Scientist: The target is a ribonuclease P protein component from Pseudomonadota: MSVSHTEGAGNNGELRPAGISIGRLRKRPEFQRVAKGRRYHAPGFTVQCAPRDDNETLARFGLTITRKVGTAVERNRIRRRLRAVLATSSDIPSKPGHDYVLVARREALYLPFPELIRDMQTAISGVGGKSRRKTPDKNPE
The starting minibinder is: QQQYEKAKEAFSEEYLNSLRAEFWRFMKENDYGLSREQQNQLLNKFLSLVKKDGEPLSREDIEDFIQDVAEDFIDELKKQKQ

Backbone model:
Amino acid sequence: MSVSHTEGAGNNGELRPAGISIGRLRKRPEFQRVAKGRRYHAPGFTVQCAPRDDNETLARFGLTITRKVGTAVERNRIRRRLRAVLATSSDIPSKPGHDYVLVARREALYLPFPELIRDMQTAISGVGGKSRRKTPDKNPE
Amino acid sequence: QQQYEKAKEAFSEEYLNSLRAEFWRFMKENDYGLSREQQNQLLNKFLSLVKKDGEPLSREDIEDFIQDVAEDFIDELKKQKQ
């Protein structure tokens, strides 16, 4: 992709600041649908991803932190850290019209914040289902 | 910088009163089948955990934390039936 020129030109206008506006998942059925989608495992969380059937372009994010991960205080601390990761990242490489869920692991409690940010960005890029172009041009071997 | 001042305000009486109000609104909207005595116990547990956490909750996180603590509380009640 390294390329060039963007083709996202079609209908920019207000969408120029890419990745700044993100929505949030709140309803259990939305989480259940995303859980059936693709996954990417990072040290502090697993990212799940699924496209939506609506015509909205806004990417939406949710967090899941199960009780097995830790005590209520520890889970709340993880929730705040992961929400901050999403809020602090200016360039989240999400696809339009897709829902993402970060399913936390206990490691999110102590991994350094910059690593959580990098891992989130890597996981969001890697979980995309349409980039079948696993392009050979990047590594010719 | 501002984080320290926000953490200090997380324990102000005004903030704690706002959390109590949100707690009762949440309980009215979400029926867990708890007696009034159990709801008071849950509120006290919630507030103690907020103080132990040490940072203010965002508005989006308030309901999530209340629900999280409520589910733990209910699970603990189930164990006491044994």
């Amino acid at each position: 992709m390294s390329v060039s020129h963007t083709e996202g030109a079609g209908n920019n206008g207000e969408l120029r600041p890419a990745g700044i506006s993100i929505g949030r998942l709140r309803k259990r059925p939305e989480f259940q649908r995303v859980a059936k989608g693709r996954r990417y495992h990072a040290p502090g969380f697993t990212v799940q991803c699924a496209p939506r059937d609506d015509n909205e372009t806004l990417a939406r994010f949710g967090l899941t932190i199960t009780r097995k991960v830790g005590t209520a205080v520890e889970r709340n601390r993880i929730r705040r850290r992961l929400r901050a990761v999403l809020a602090t990242s200016s360039d989240i490489p999400s696809k339009p019209g897709h829902d993402y869920v970060l399913v936390a692991r206990r490691e999110a409690l102590y991994l350094p914040f910059p690593e959580l940010i990098r891992d989130m960005q890597t996981a969001i890029s890697g979980v995309g289902g349409k980039s079948r172009r696993k392009t050979p041009d990047k590594n010719p071997e | 910088q501002q984080q320290y001042e926000k953490a200090k305000e997380a324990f102000s009486e005004e903030y704690l009163n706002s959390l109590r109000a949100e707690f009762w609104r949440f309980m009215k909207e979400n029926d867990y089948g708890l007696s009034r005595e159990q709801q008071n116990q849950l509120l006290n547990k919630f507030l103690s955990l907020v103080k132990k956490d040490g940072e203010p909750l965002s508005r989006e996180d308030i309901e999530d934390f209340i629900q999280d603590v409520a589910e733990d509380f209910i699970d603990e009640l189930k164990k006491q039936k044994q």
Where do they meet?

Colleague: At an arginine-rich target surface, including R75, R77, R79, R80 and R83, with a small nonpolar patch at A72 and V73. The binder presents helix 3, helix 4 and the loop between them. Every structure and outcome here is computed, not measured.

Scientist: Is D53N bad news for binding?

Colleague: Yes, predicted binding weakens. Binder D53, in helix 3, hydrogen-bonds to target N76 and R77 and forms a salt bridge with R80. Asparagine leaves no reliable pose. It keeps the shape but loses the charge, so charge probably matters here.

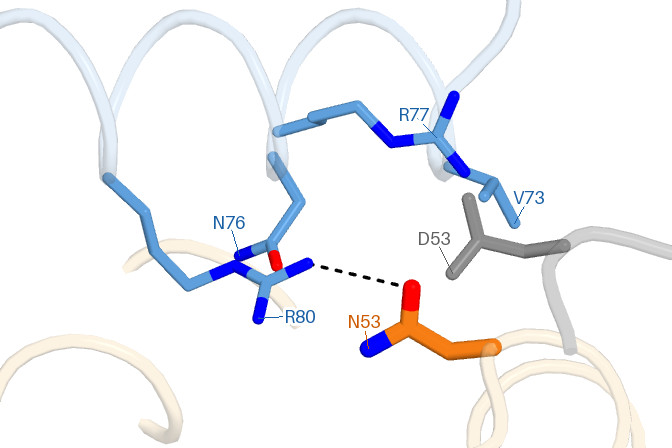
D53N beside target N76, R77 and R80, with the old side chain gray, the new one orange and target residues blue. Here and below, any dashes link polar atoms that lie close in one sampled model; the text counts only contacts that most of the models share.

Scientist: Give me a call on E60S+E71Q+D72E: keep, cut or indifferent?

Colleague: Keep; predicted binding improves, making this the baseline. In helix 4, E72 retains the salt bridge to target R75 and also lies against R67, perhaps through its longer reach. S60 gives up target R24 and R83, and Q71 only grazes R67. The binder shifts, bringing its L57 against target R80. No single change can take the credit.

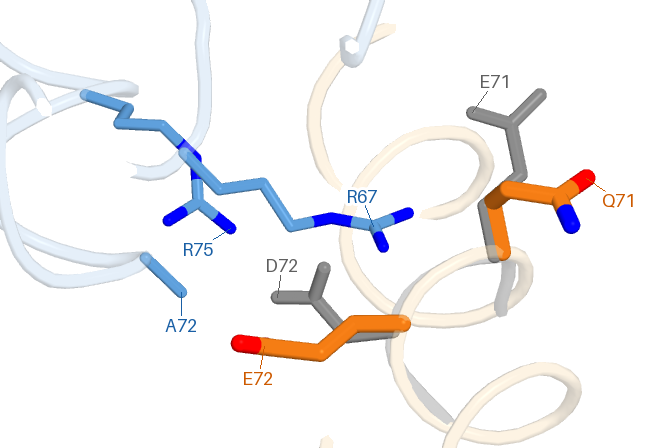
D72E and E71Q near target R67, A72 and R75.

Scientist: What's the verdict on K52R+L57V?

Colleague: Unfavorable: much weaker predicted binding. Binder K52 rests on target V73, and loop residue L57 on R80. With a bulkier positive group and a shorter, branched side chain, no dependable pose emerges. Either could be responsible.

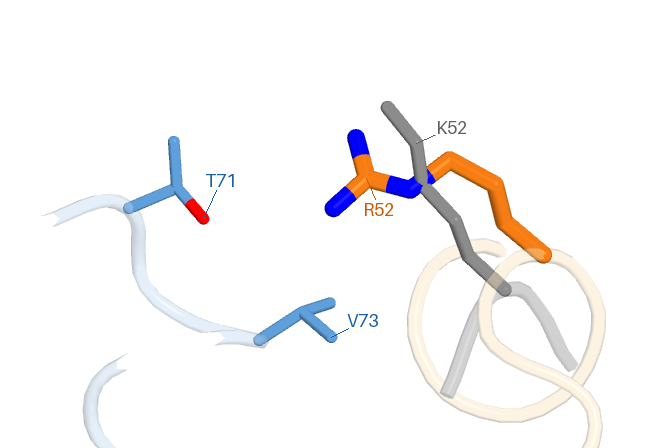
K52R near target T71 and V73, overlaid on the earlier pose.

Scientist: Tighter or looser after S60Y+D61Q+Q71E?

Colleague: Much looser, as modelled. The pose moves, Y60 finds no lasting partner, and E71 loses a faint touch with target R67. Q61 still meets target R80, but without aspartate's charge, a plausible cost among arginines.

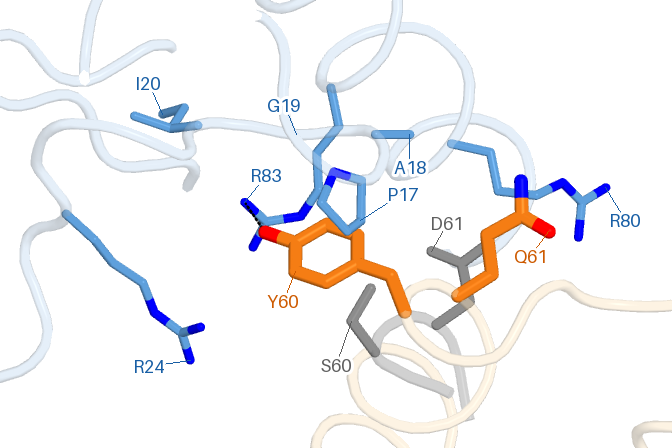
S60Y and D61Q near target R24, R80 and R83.

Scientist: Does S60E+D64E leave affinity intact?

Colleague: No, predicted affinity actually increases, and this becomes the baseline. Unlike serine, E60 engages target R24 through a salt bridge and a backbone hydrogen bond. E64 keeps aspartate's contacts with target R79 and R83 and adds a bridge to R24. As the pose shifts, binder D61 pairs with target R24, binder E63 pairs with R26, and binder L49 moves from V73 to A72. The added charge pairing likely explains the gain.

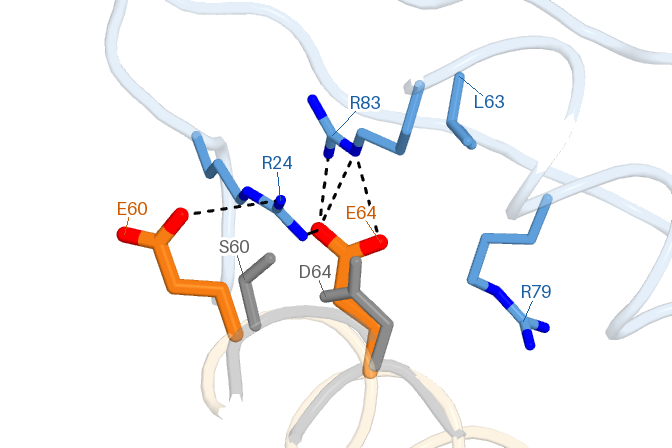
D64E and S60E near target R24, R79 and R83.

Scientist: Is L57T+E72W bad news?

Colleague: Yes, predicted binding falls sharply, with no convincing pose. Threonine shortens the side chain lying on target R80, while tryptophan removes the acid paired with target R75. Both are plausible costs.

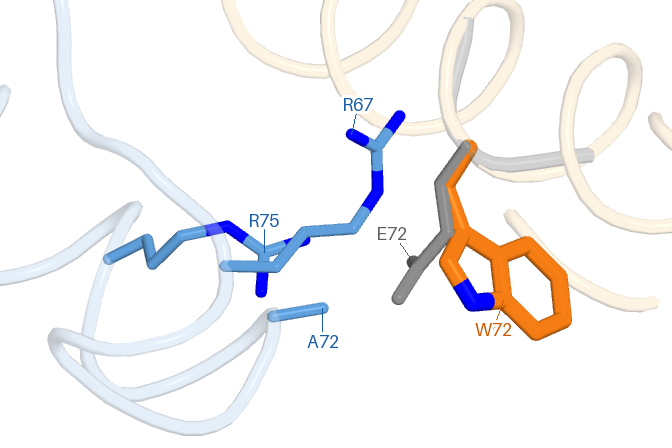
E72W near target R67, A72 and R75, overlaid on the earlier pose.

Scientist: Keep or cut E63D+D75R?

Colleague: Cut; predicted binding is far worse. In helix 4, the shorter D63 loses its salt bridge to target R26. Binder D75 pairs with target R67, whereas arginine there puts two positive charges together. Repulsion and lost reach probably both hurt, and the pose shifts.

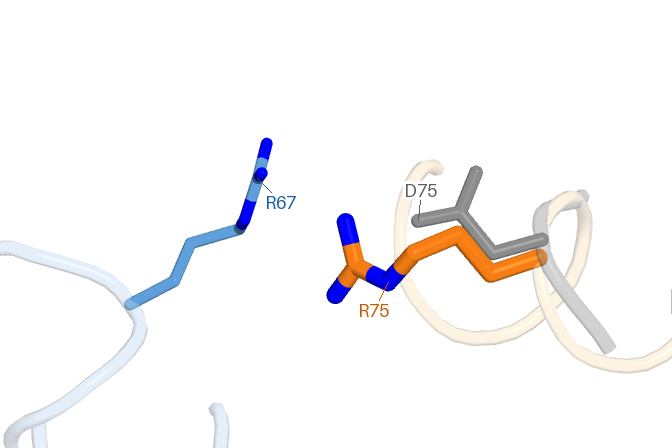
D75R beside target R67.

Scientist: What's the verdict on F65M+E72Y?

Colleague: Unfavorable: much weaker in the prediction, with no trustworthy placement. Methionine replaces the helix 4 ring resting on target A72 and N76, and tyrosine cannot form E72's salt bridge to target R75. Their effects can't be separated.

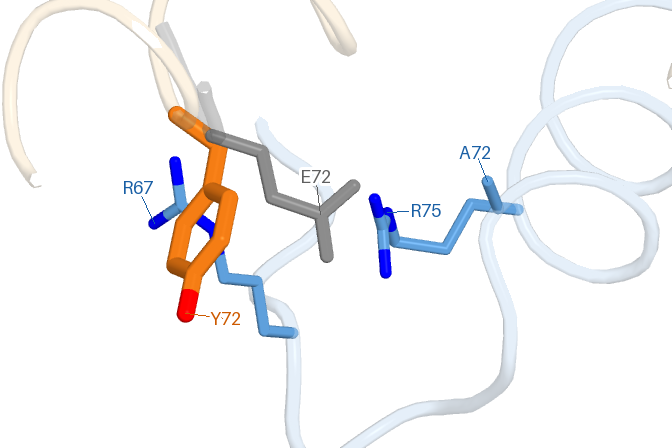
E72Y near target R67, A72 and R75, overlaid on the earlier pose.

Scientist: Tighter or looser with F65Y alone?

Colleague: Far looser, by prediction. One added hydroxyl leaves the pose uncertain. I infer that the spot against target A72 and N76 closely fits phenylalanine, with little room for an extra polar group.

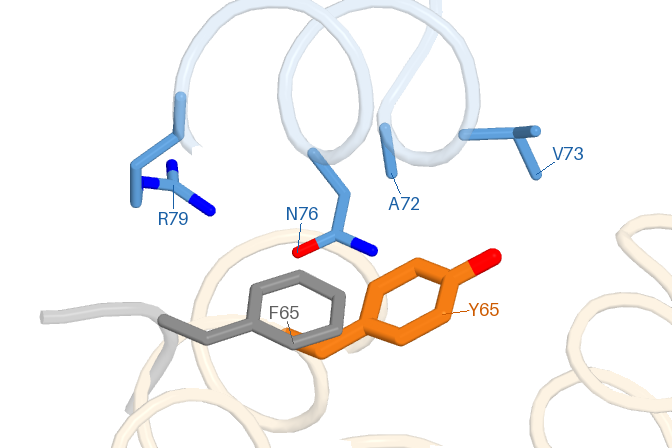
F65Y among target A72, V73, N76 and R79.

Scientist: Does L49M+E55D leave affinity intact?

Colleague: No, predicted affinity drops steeply, and no clear pose remains. Binder L49 sits against target A72, and loop residue E55 forms a salt bridge with R80. Both changes are conservative, so shape or reach may matter at one position or both.

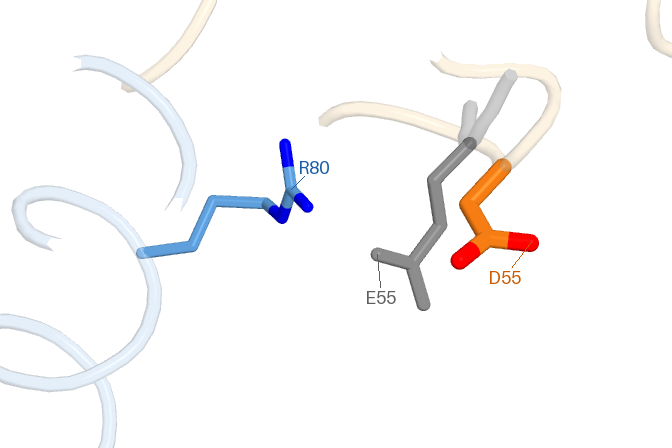
E55D beside target R80, overlaid on the earlier pose.

Scientist: Is D53W+D68W+Q71E bad news?

Colleague: Yes, very bad for predicted binding. In the baseline, D53 pairs with target R77 and R80, D68 with R75 and R79, and Q71 makes a backbone hydrogen bond with R67. The candidate has no credible pose, probably because bulky neutral rings replace two central acids.

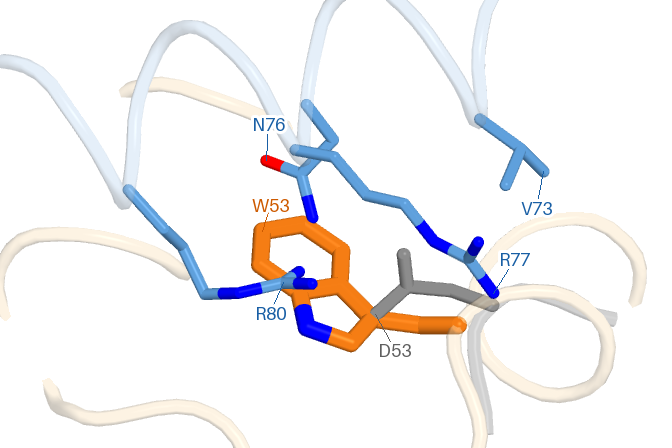
D53W near target N76, R77 and R80, overlaid on the earlier pose.

Scientist: Your call on L57M+Q71E?

Colleague: Keep; predicted binding improves, and the baseline takes both. Yet M57 merely brushes target N76 and R80, where leucine rested on R80. E71 loses the hydrogen bond with target R67, and binder Q67 loses one to the backbone of target R26. The contacts don't explain the gain, though extra negative charge might help.

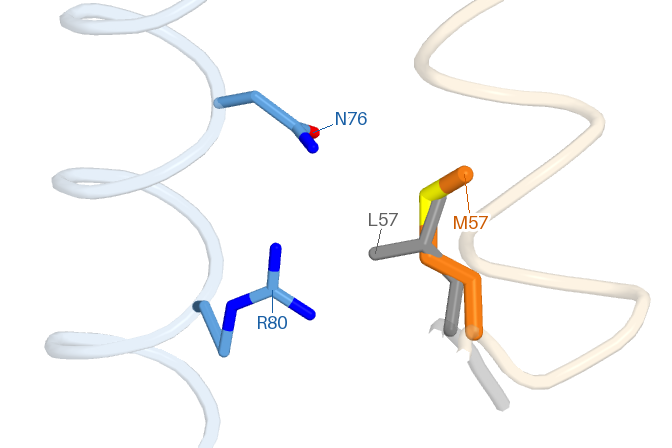
L57M near target N76 and R80.

Scientist: And the verdict on Q1N?

Colleague: Favorable: stronger predicted binding, so it joins the baseline. Neither residue at the binder's N-terminus makes lasting contact with the target. Binder D75 gains packing against target R67, but nothing clearly links that to this distant change.

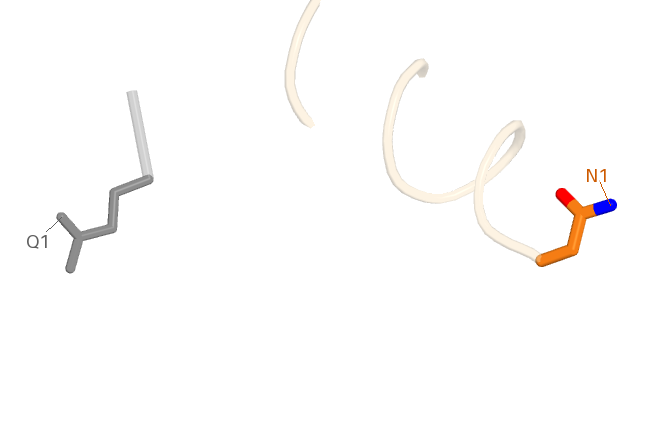
Q1N, with no target residue close enough to be drawn.

Scientist: Tighter or looser after E60P+E64V?

Colleague: Much looser, as computed. P60 loses target R24, and V64 keeps only its packing on R79, giving up salt bridges to R24 and R83. The binder shifts, and its D61 and E63 part from target R24 and R26. Proline and valine may also destabilize helix 4.

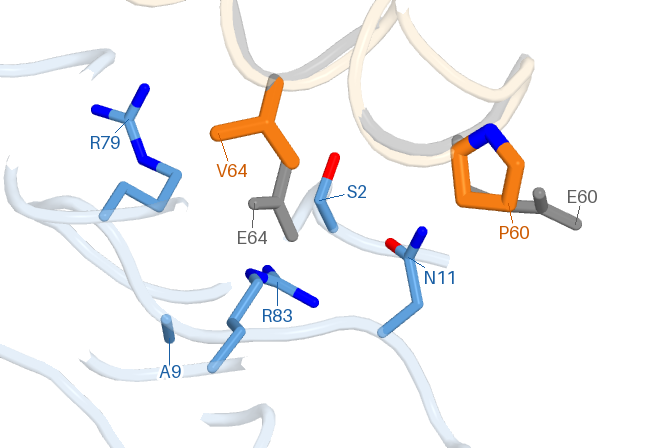
E64V and E60P, with target R79 and R83.

Scientist: Does E55I leave affinity intact?

Colleague: No, predicted affinity drops a long way. Glutamate lies along target R80, whereas isoleucine hardly reaches it. The pose moves, and binder D53 loses its hydrogen bond to target N76. A long acidic side chain seems to suit this loop position.

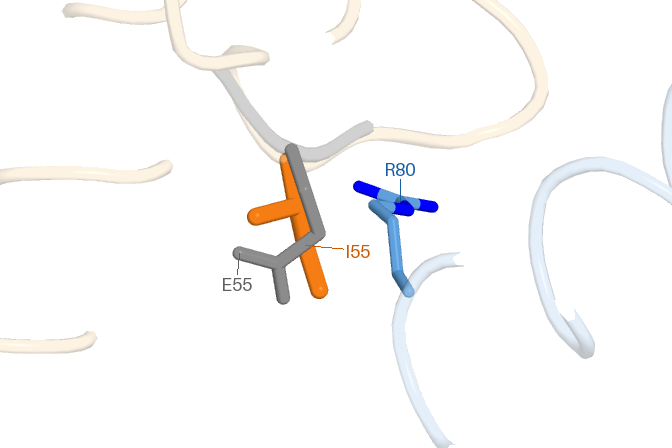
E55I beside target R80.

Scientist: Is D53Y+D75Y bad news?

Colleague: Yes, predicted binding is far weaker, with no settled pose. D53 holds target N76 and R80, and D75 pairs with target R67. Neutral tyrosines can make neither salt bridge, the likely problem.

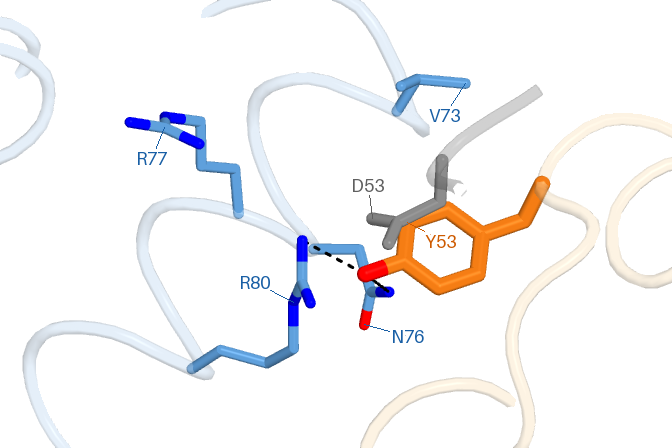
D53Y near target N76, R77 and R80.

Scientist: Keep or cut D53K+E60S?

Colleague: Cut; predicted binding worsens greatly, and the placement is unreliable. Lysine brings positive charge to the position facing target R80, and serine removes the glutamate lying on target R24. E60S appeared in an earlier improvement, so I suspect the charge reversal more, although the pose has changed since.

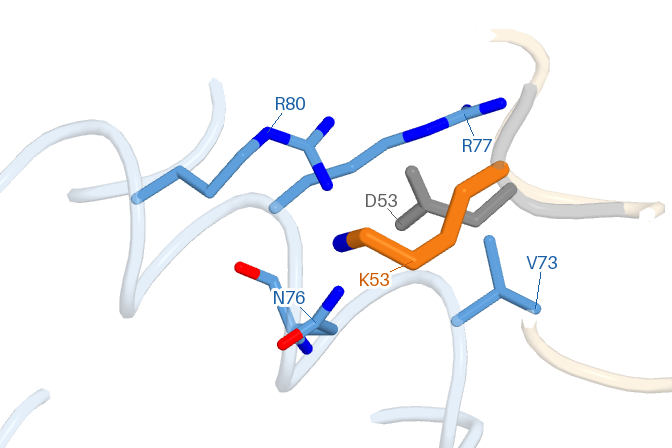
D53K near target N76, R77 and R80, overlaid on the earlier pose.

Scientist: What's the verdict on E71P+D75S?

Colleague: Unfavorable: far weaker predicted binding, without a dependable pose. Binder E71 has no lasting target contact, but proline could disrupt helix 4. Serine also removes D75's charge opposite target R67.

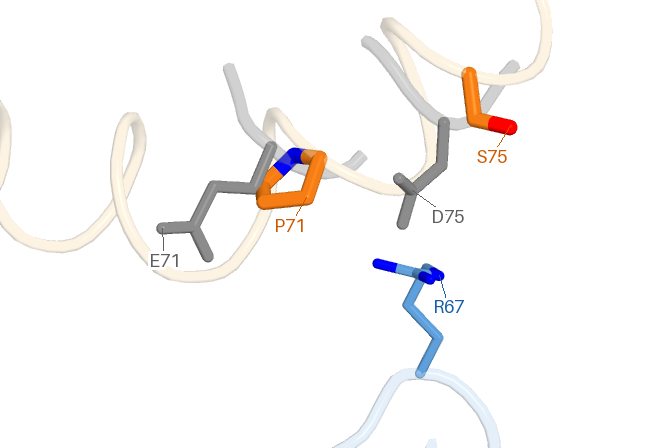
D75S and E71P near target R67, overlaid on the earlier pose.

Scientist: Which design is best overall?

Colleague: The baseline reached with Q1N: NQQYEKAKEAFSEEYLNSLRAEFWRFMKENDYGLSREQQNQLLNKFLSLVKKDGEPMSREDIEEFIQDVAEEFIDELKKQKQ
Its net changes are Q1N+L57M+D64E+D72E. Its modelled interface is confident, and its predicted binding is far better than the start's.

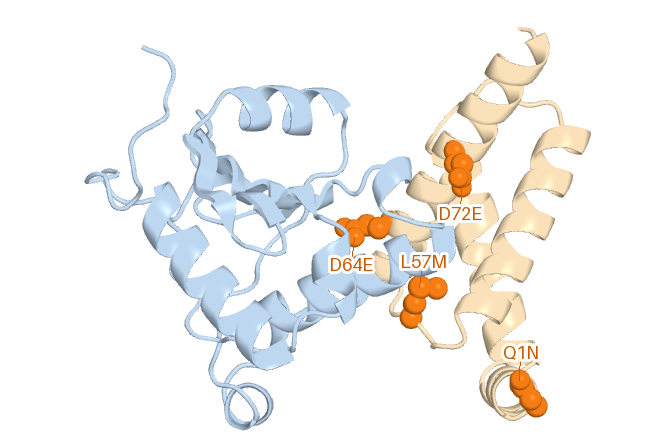
The final complex, with the target pale blue, the binder pale orange and side chains that differ from the start as orange spheres.

Scientist: So what does this target want from a binder?

Colleague: The predictions favor acids placed to meet its arginines. Binder D53 and E55 face target R80, with D53 also bonding to N76. Along helix 4, binder E60, D61 and E64 surround target R24, and E64 also reaches R83. Binder E63 pairs with target R26, D68 with R75 and R79, E72 with R75, and D75 with R67. Binder F65, L49 and K52 cover the target's A72 and V73 patch.

Single changes give the clearest support for aspartate at 53, glutamate at 55 and phenylalanine at 65. Combined changes suggest glutamate's reach helps at 63, 64 and 72. The predictions argue against trading interface acids for neutral, aromatic or positive side chains, adding a hydroxyl to F65, or putting proline in helix 4.